Client: The target is a cytoplasmic protein from Actinomycetota.

Target sequence: MQTFLPYPSFEATAEVLDRARLGKQRVEALQILRALTVPGYGWQHHPAVAMWAGYEEALACYGLTICATWTAAGRKDTCAATIQTDFEAATHRRLIRSWSALRTAGELPPWLGDPDFHRAHQSALLRKNREYYLRYFPDVPDDLPYVWPESDRPRTRLRHDRAR

Starting minibinder sequence: GGKTLEEFLKELEKIVKQYIEEQIKFAPEPLSEEVMILFAEDVEDYIEFKTKQFIKKKEEENQ

The predicted pose of the binder on its target:
């Protein structure tokens, strides 16, 4: 369970992920969103979930960016529609703003752009597929531990539709 | 009261099953050896992370 972010830009991140990881990342973004928004979801205590607490729109933007890059390569995807539906149900809002608009509004997580965080993700990608990632991260060691940042926000209120 | 080993293992099983089921539901088609290895890597990373947290909490309870 991870939202890979070798770069602070979601588009730049999606462009460098290998094909299999790009495809899988769509589903992980959806799973993290569900862990934040669906009562009783099994992943709620994972640090990959905790770091997005209170930033569900930014997470949805990340997931939609991954899905858009996937479909631009001619692949099928149903995660984008599911992410949109789950976001609307949890927040009662339809609009998911762009990365730029979220940055301007102060709605990106505070850990986004931390060089130690992004470098740890580059290191992790090198461990997973050195042959592919060495061209992008030639000067990064492959042995850095993950950095699991904390959100500066509480979790948002969960949906209540199953209690009625 | 801290979590017992049995309670920890049951929670871990539930989370891993849910992860795999959803990944398969939305998997890129066709399922390849490369994709299956990615699922195994994620499960391994998660188990290691949760096990270290469980051990750390047990050590704190004994101090």
């Amino acid at each position: 369970m991870q939202t890979f972010l070798p770069y602070p830009s979601f588009e730049a991140t999606a462009e460098v992920l290998d094909r299999a990881r790009l495809g899988k990342q769509r589903v992980e973004a959806l799973q993290i969103l569900r862990a934040l928004t669906v009562p009783g979801y099994g992943w709620q205590h994972h640090p990959a979930v905790a770091m997005w607490a209170g930033y569900e729109e930014a997470l949805a933007c990340y997931g939609l960016t991954i899905c858009a890059t996937w479909t631009a390569a001619g692949r099928k995807d149903t995660c984008a529609a599911t992410i949109q539906t789950d976001f609307e149900a949890a927040t009662h809002r339809r609009l998911i703003r762009s990365w730029s608009a979220l940055r301007t509004a102060g709605e990106l997580p505070p850990w986004l752009g931390d060089p130690d965080f992004h470098r740890a993700h580059q290191s992790a990608l090198l461990r997973k597929n050195r042959e592919y990632y060495l061209r992008y991260f030639p000067d990064v060691p492959d042995d850095l531990p993950y950095v699991w940042p904390e959100s500066d926000r509480p979790r948002t209120r969960l949906r209540h539709d199953r209690a009625r | 009261g801290g979590k017992t080993l049995e309670e920890f293992l049951k929670e871990l099983e539930k989370i891993v099953k849910q992860y795999i089921e959803e990944q398969i539901k939305f998997a890129p088609e066709p399922l390849s050896e490369e994709v299956m290895i990615l699922f195994a890597e994620d499960v391994e990373d998660y188990i290691e992370f949760k096990t270290k947290q469980f051990i750390k909490k047990k050590e704190e309870e004994n101090q």

Consultant: All the structures and outcomes we discuss are computed predictions, not experimental measurements.

Client: The first trial is I15V, in the binder's first helix. What happens?

Consultant: The edit is predicted to be harmless, but brings no gain, so Ile15 stays. Isoleucine rests against the target's Trp43. The smaller valine cannot be placed with confidence, so whether it keeps that contact is unclear.

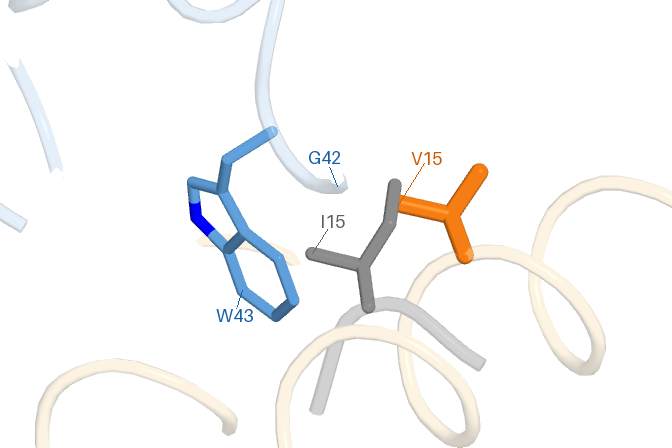
The I15V edit near target Gly42 and Trp43, with the old side chain in gray, the new one in orange and target residues in blue. The close-ups each come from a single predicted structure, whose polar contacts are dashed; the text counts only contacts that most of the models share.

Client: What about Q23E, further along that helix?

Consultant: Computed binding is about the same, and the edit is not kept. The binder's Gln23 only grazes target Val27 and Gln31, while glutamate forms a salt bridge with target Lys24. A new charge pair does not necessarily improve a design.

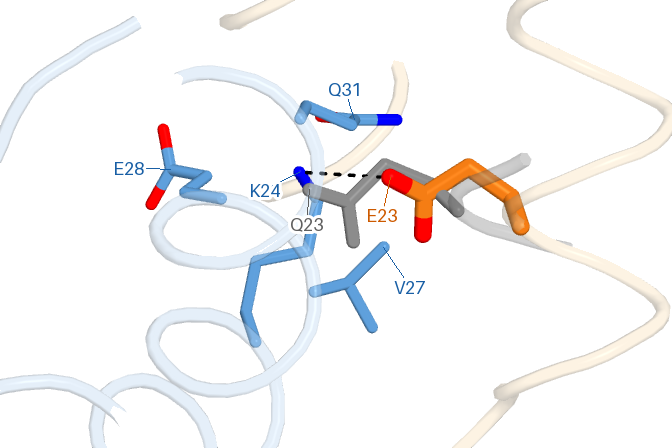
The Q23E edit with target Lys24, Val27, Glu28 and Gln31.

Client: And Y46V, in the second helix?

Consultant: It is predicted to be harmless, leaving the start as the best design so far. Binder Tyr46 lies against target Trp43 and His46, whereas valine reaches only Trp43. Elsewhere, binder Asp45 loses its salt bridge to target Lys128, but binder Tyr19 meets target Gln31, and binder Phe26 meets target Thr78 and Thr82. These shifts may offset one another.

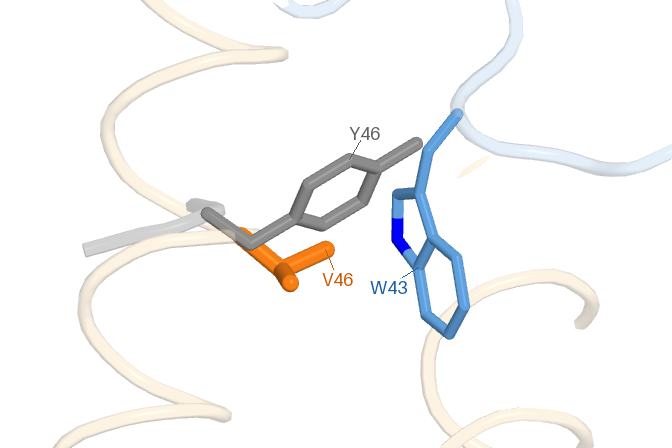
The Y46V edit beside target Trp43, with the old binder laid onto the new pose.

Client: How does P28D fare, in the loop between the helices?

Consultant: Computed binding goes up sharply, and this becomes the best design so far. Proline merely brushes target Arg26. Aspartate forms a salt bridge with it, settles against target Lys76, Asp77 and Thr78, and hydrogen bonds to the side chain and backbone of Thr78. Nearby, binder Phe26 gains contact with target Thr82, the backbone of binder Ala27 hydrogen bonds to target Arg26, and binder Glu29 pairs with target Arg19.

A small acid probably suits this patch of positive charges and hydrogen bond donors well enough to outweigh repulsion from target Asp77. Removing the rigid proline may also help the loop settle.

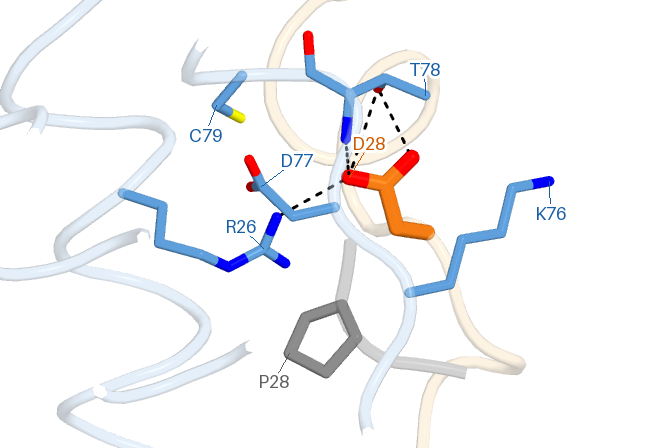
The P28D edit with target Arg26, Lys76, Asp77, Thr78 and Cys79, with the old binder laid onto the new pose.

Client: With Asp28 carried forward, what does Q23F do?

Consultant: It gives a poorer predicted binder and is dropped. In the best design so far, binder Gln23 sits against target Val27 and hydrogen bonds to target Gln31. Phenylalanine touches target Lys24 and Val27 but cannot make that bond. A large nonpolar ring may fit badly in these partly polar surroundings.

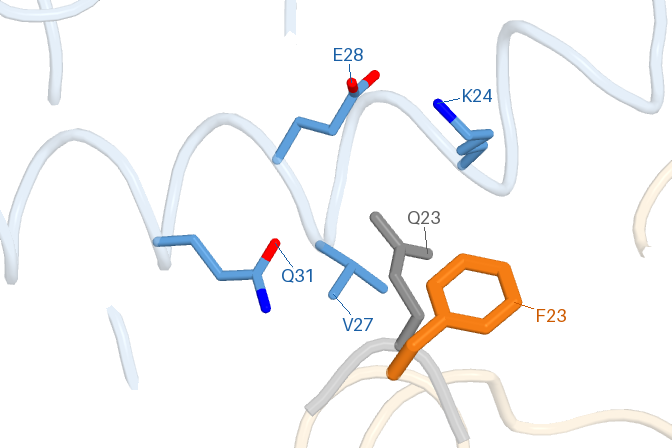
The Q23F edit with target Lys24, Val27, Glu28 and Gln31.

Client: What comes of D42L, in the second helix?

Consultant: It is predicted to be very harmful, so the binder keeps Asp42. Although close to the target's negative Glu28, the aspartate makes a salt bridge with target Lys24 and a hydrogen bond to the backbone of target Met1. Leucine lies against Lys24 and Glu28 with neither interaction, which likely leaves charged groups covered by a greasy side chain. Binder Tyr19 also loses contact with target Met1, and binder Glu34 no longer sits by target Asp18 and Ala20.

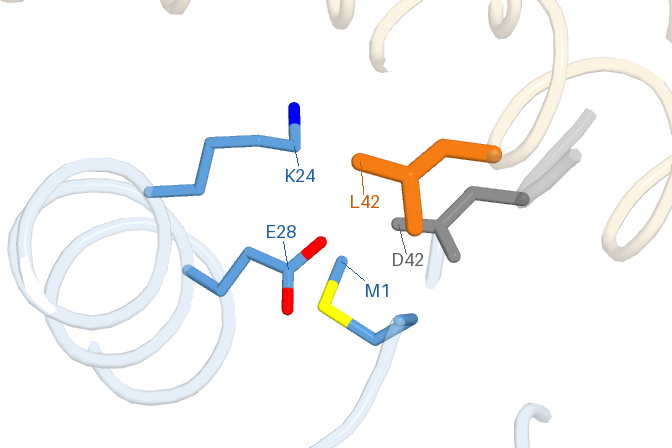
The D42L edit with target Met1, Lys24 and Glu28.

Client: And D45S, one turn along?

Consultant: Computed binding hardly moves, and Asp45 stays in the binder. The aspartate forms a salt bridge with target Lys128, while serine finds no lasting partner. Binder Glu34 gains a salt bridge with target Arg21, so the lost pair may be either dispensable or compensated.

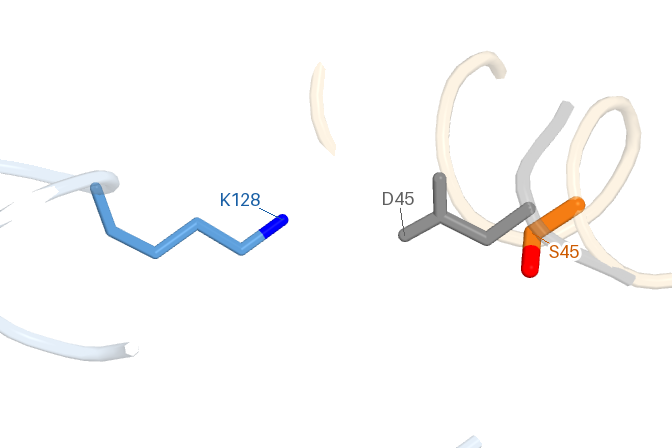
The D45S edit with target Lys128.

Client: What does the trial of D42Q show?

Consultant: The edit is predicted to diminish binding and is set aside. Glutamine touches target Lys24, but lacks the aspartate's salt bridge to it and the bond to the backbone of target Met1. Binder Tyr19 also parts from Met1, and the hydrogen bonds from its backbone and from binder Gln23 to target Gln31 disappear. Together with leucine, this suggests that polarity alone is insufficient and the position needs a short, negative side chain.

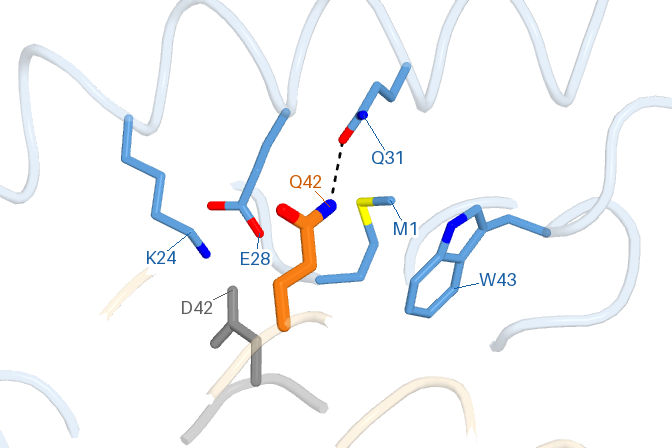
The D42Q edit with target Met1, Lys24, Glu28, Gln31 and Trp43.

Client: How about L38D, also in the second helix?

Consultant: This is a better predicted binder and becomes the best design so far. Leucine lies against target Ala20, Arg21 and Lys24. Aspartate instead forms salt bridges with target Arg21, Lys24 and Lys128, so it probably matches this basic cluster better than a hydrocarbon does. In addition, binder Tyr19 gains a hydrogen bond to target Glu28, and binder Glu34 pairs with target Arg21.

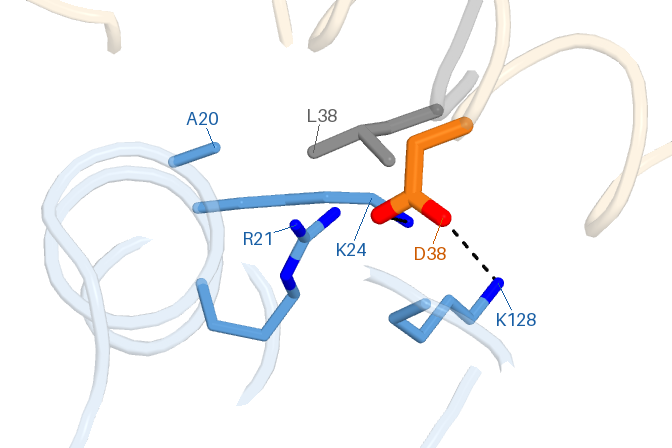
The L38D edit with target Ala20, Arg21, Lys24 and Lys128.

Client: The binder now carries Asp28 and Asp38. What is the effect of Q23V?

Consultant: It is predicted to be harmless, though it is not adopted. Glutamine contacts target Val27 and hydrogen bonds to target Gln31, while valine only skims both. Binder Tyr19 also loses its hydrogen bonds to target Glu28 and Gln31. The glutamine's bond therefore seems dispensable, which points to bulk or shape as the trouble with phenylalanine.

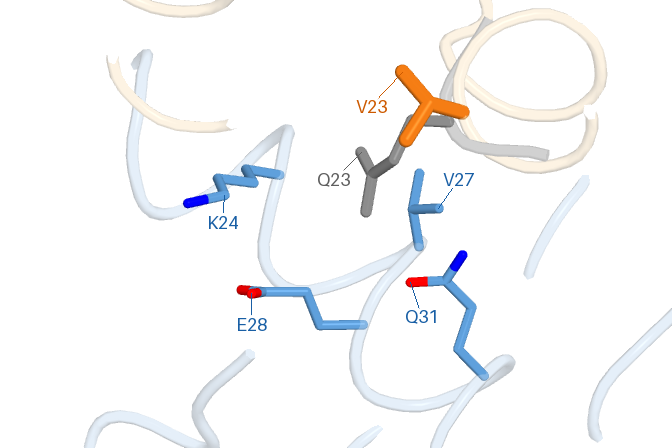
The Q23V edit with target Lys24, Val27, Glu28 and Gln31.

Client: And F39I, in the second helix?

Consultant: The edit is predicted to be helpful and joins the best design so far. Phenylalanine rests on target Lys24, which isoleucine scarcely reaches. Hydrogen bonds are lost too: from the backbone of binder Ile15 to target Trp43, from binder Gln18 to the backbone of target Gly42, and from binder Tyr19 to target Glu28. The contacts do not explain this improvement.

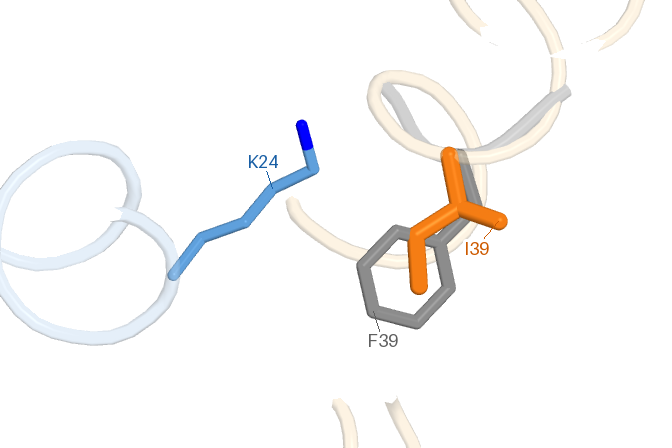
The F39I edit with target Lys24.

Client: With Ile39 in place, what happens with K50E, later in that helix?

Consultant: Computed binding goes up, making this the best design so far. Neither lysine nor glutamate holds a stable contact with the target. Elsewhere, binder Gln18 gains a hydrogen bond to the backbone of target Tyr41, and binder Asp45 gains one to target His46. The effect is presumably indirect, perhaps a small shift in pose or a better overall charge match to a site rich in lysine and arginine.

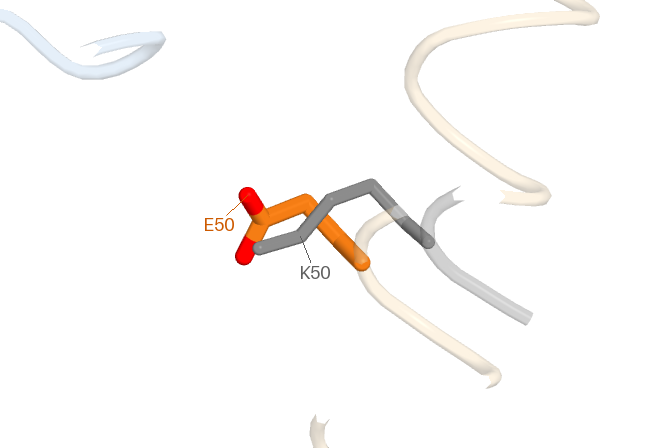
The K50E edit, with no target residue close enough to be drawn.

Client: How does Q23F fare on this background, which now includes Glu50?

Consultant: It is predicted to be harmful, and Gln23 stays in the binder. Glutamine here touches target Lys24 and Val27 and hydrogen bonds to target Gln31. The ring lies against all of these and target Glu28, without the bond. Binder Val35 gains contact with target Lys24, but hydrogen bonds from binder Tyr19 to that lysine and from binder Asp45 to target His46 are lost. Despite touching more of the target, the ring probably crowds a polar region.

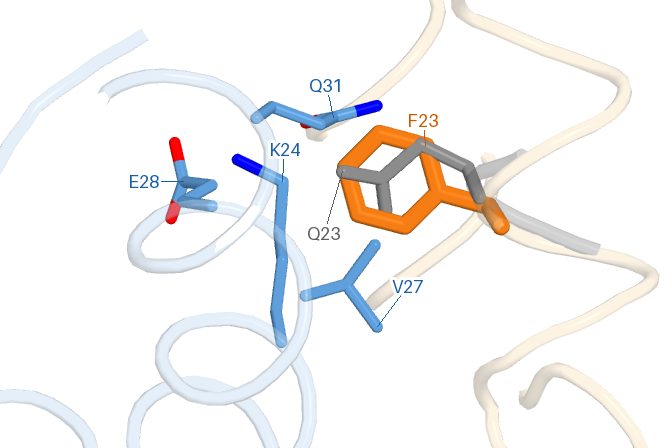
The Q23F edit among target Lys24, Val27, Glu28 and Gln31.

Client: What about Y19F, in the first helix?

Consultant: Predicted binding is essentially unchanged, so tyrosine is retained. Removing its hydroxyl removes a hydrogen bond to target Lys24. Either ring nestles against target Met1, Gln31 and Trp43, and the binder's backbone still bonds to Gln31. The hydroxyl thus appears to add little.

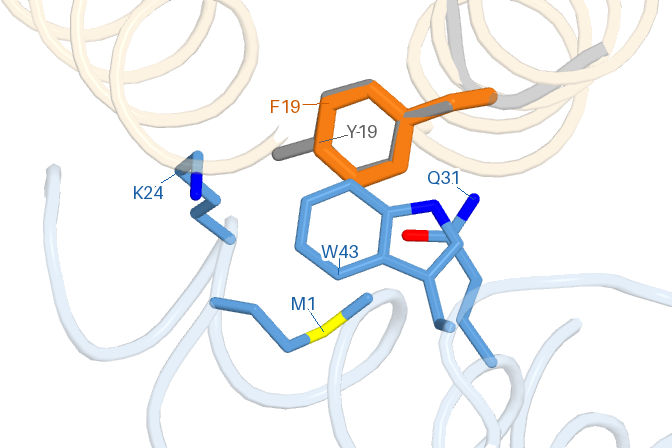
The Y19F edit with target Met1, Lys24, Gln31 and Trp43.

Client: And A27E, where the first helix meets the loop?

Consultant: Computed binding goes down, and the binder keeps Ala27. The alanine's backbone hydrogen bonds to target Arg26. Glutamate loses that bond and makes only glancing contact with target Gly23, Lys24, Arg26 and Val27, without a salt bridge. The longer side chain may hinder the backbone's close approach, even with positive charges nearby.

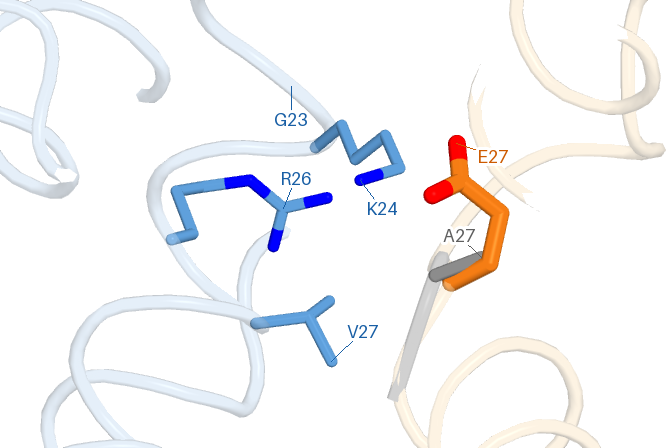
The A27E edit with target Gly23, Lys24, Arg26 and Val27.

Client: What does Q18Y do, in the first helix?

Consultant: It is predicted to be harmless but no better, and is not carried forward. Glutamine leans on target Tyr41 and hydrogen bonds to its backbone. Tyrosine keeps the contact without the bond, so either that bond matters little or the ring makes up for it.

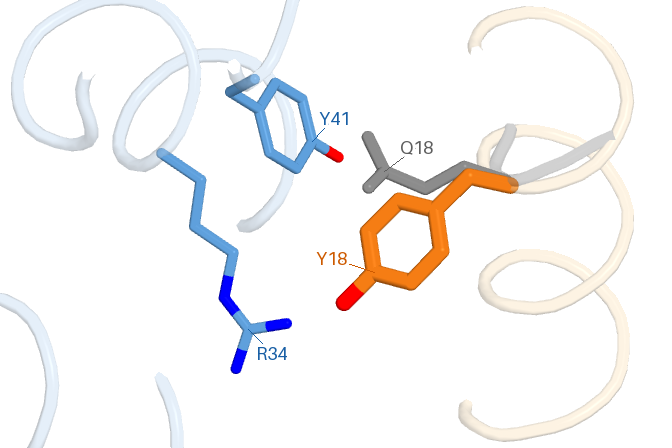
The Q18Y edit with target Arg34 and Tyr41.

Client: Which design is best overall?

Consultant: The one combining P28D, L38D, F39I and K50E. It is a far better predicted binder than the start, and its interface is modelled with confidence.

Final sequence: GGKTLEEFLKELEKIVKQYIEEQIKFADEPLSEEVMIDIAEDVEDYIEFETKQFIKKKEEENQ

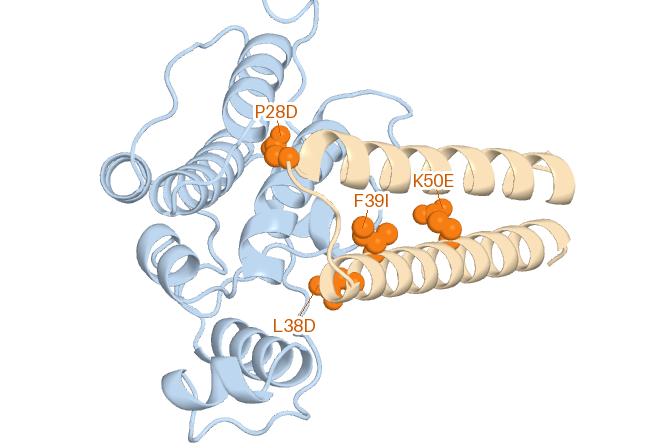
The whole final complex, with the target in pale blue, the binder in pale orange and the side chains that differ from the start as orange spheres.

Client: So what does this target want from a binder?

Consultant: The predictions favor short acidic side chains placed precisely against its basic residues. Binder Asp28 engages target Arg26 and Thr78, binder Asp38 sits among target Arg21, Lys24 and Lys128, and binder Asp42 links target Lys24 and the backbone of Met1. They also favor isoleucine at binder position 39 and glutamate at 50, for reasons that direct contacts leave open.

Aromatic residues supply much of the surrounding modelled packing: binder Tyr19 and Tyr46 on target Trp43, binder Phe26 on target Val27 and Leu30, and binder Phe49 around target Pro47. There is some latitude, since the substitutions tried at binder positions 15, 18, 19, 45 and 46 change little, as do glutamate and valine at 23.

The predictions argue against an uncharged replacement for binder Asp42, a bulky ring at position 23, and glutamate in place of the small Ala27. At the interface, negative charge appears to help only where it fits and can reach a partner.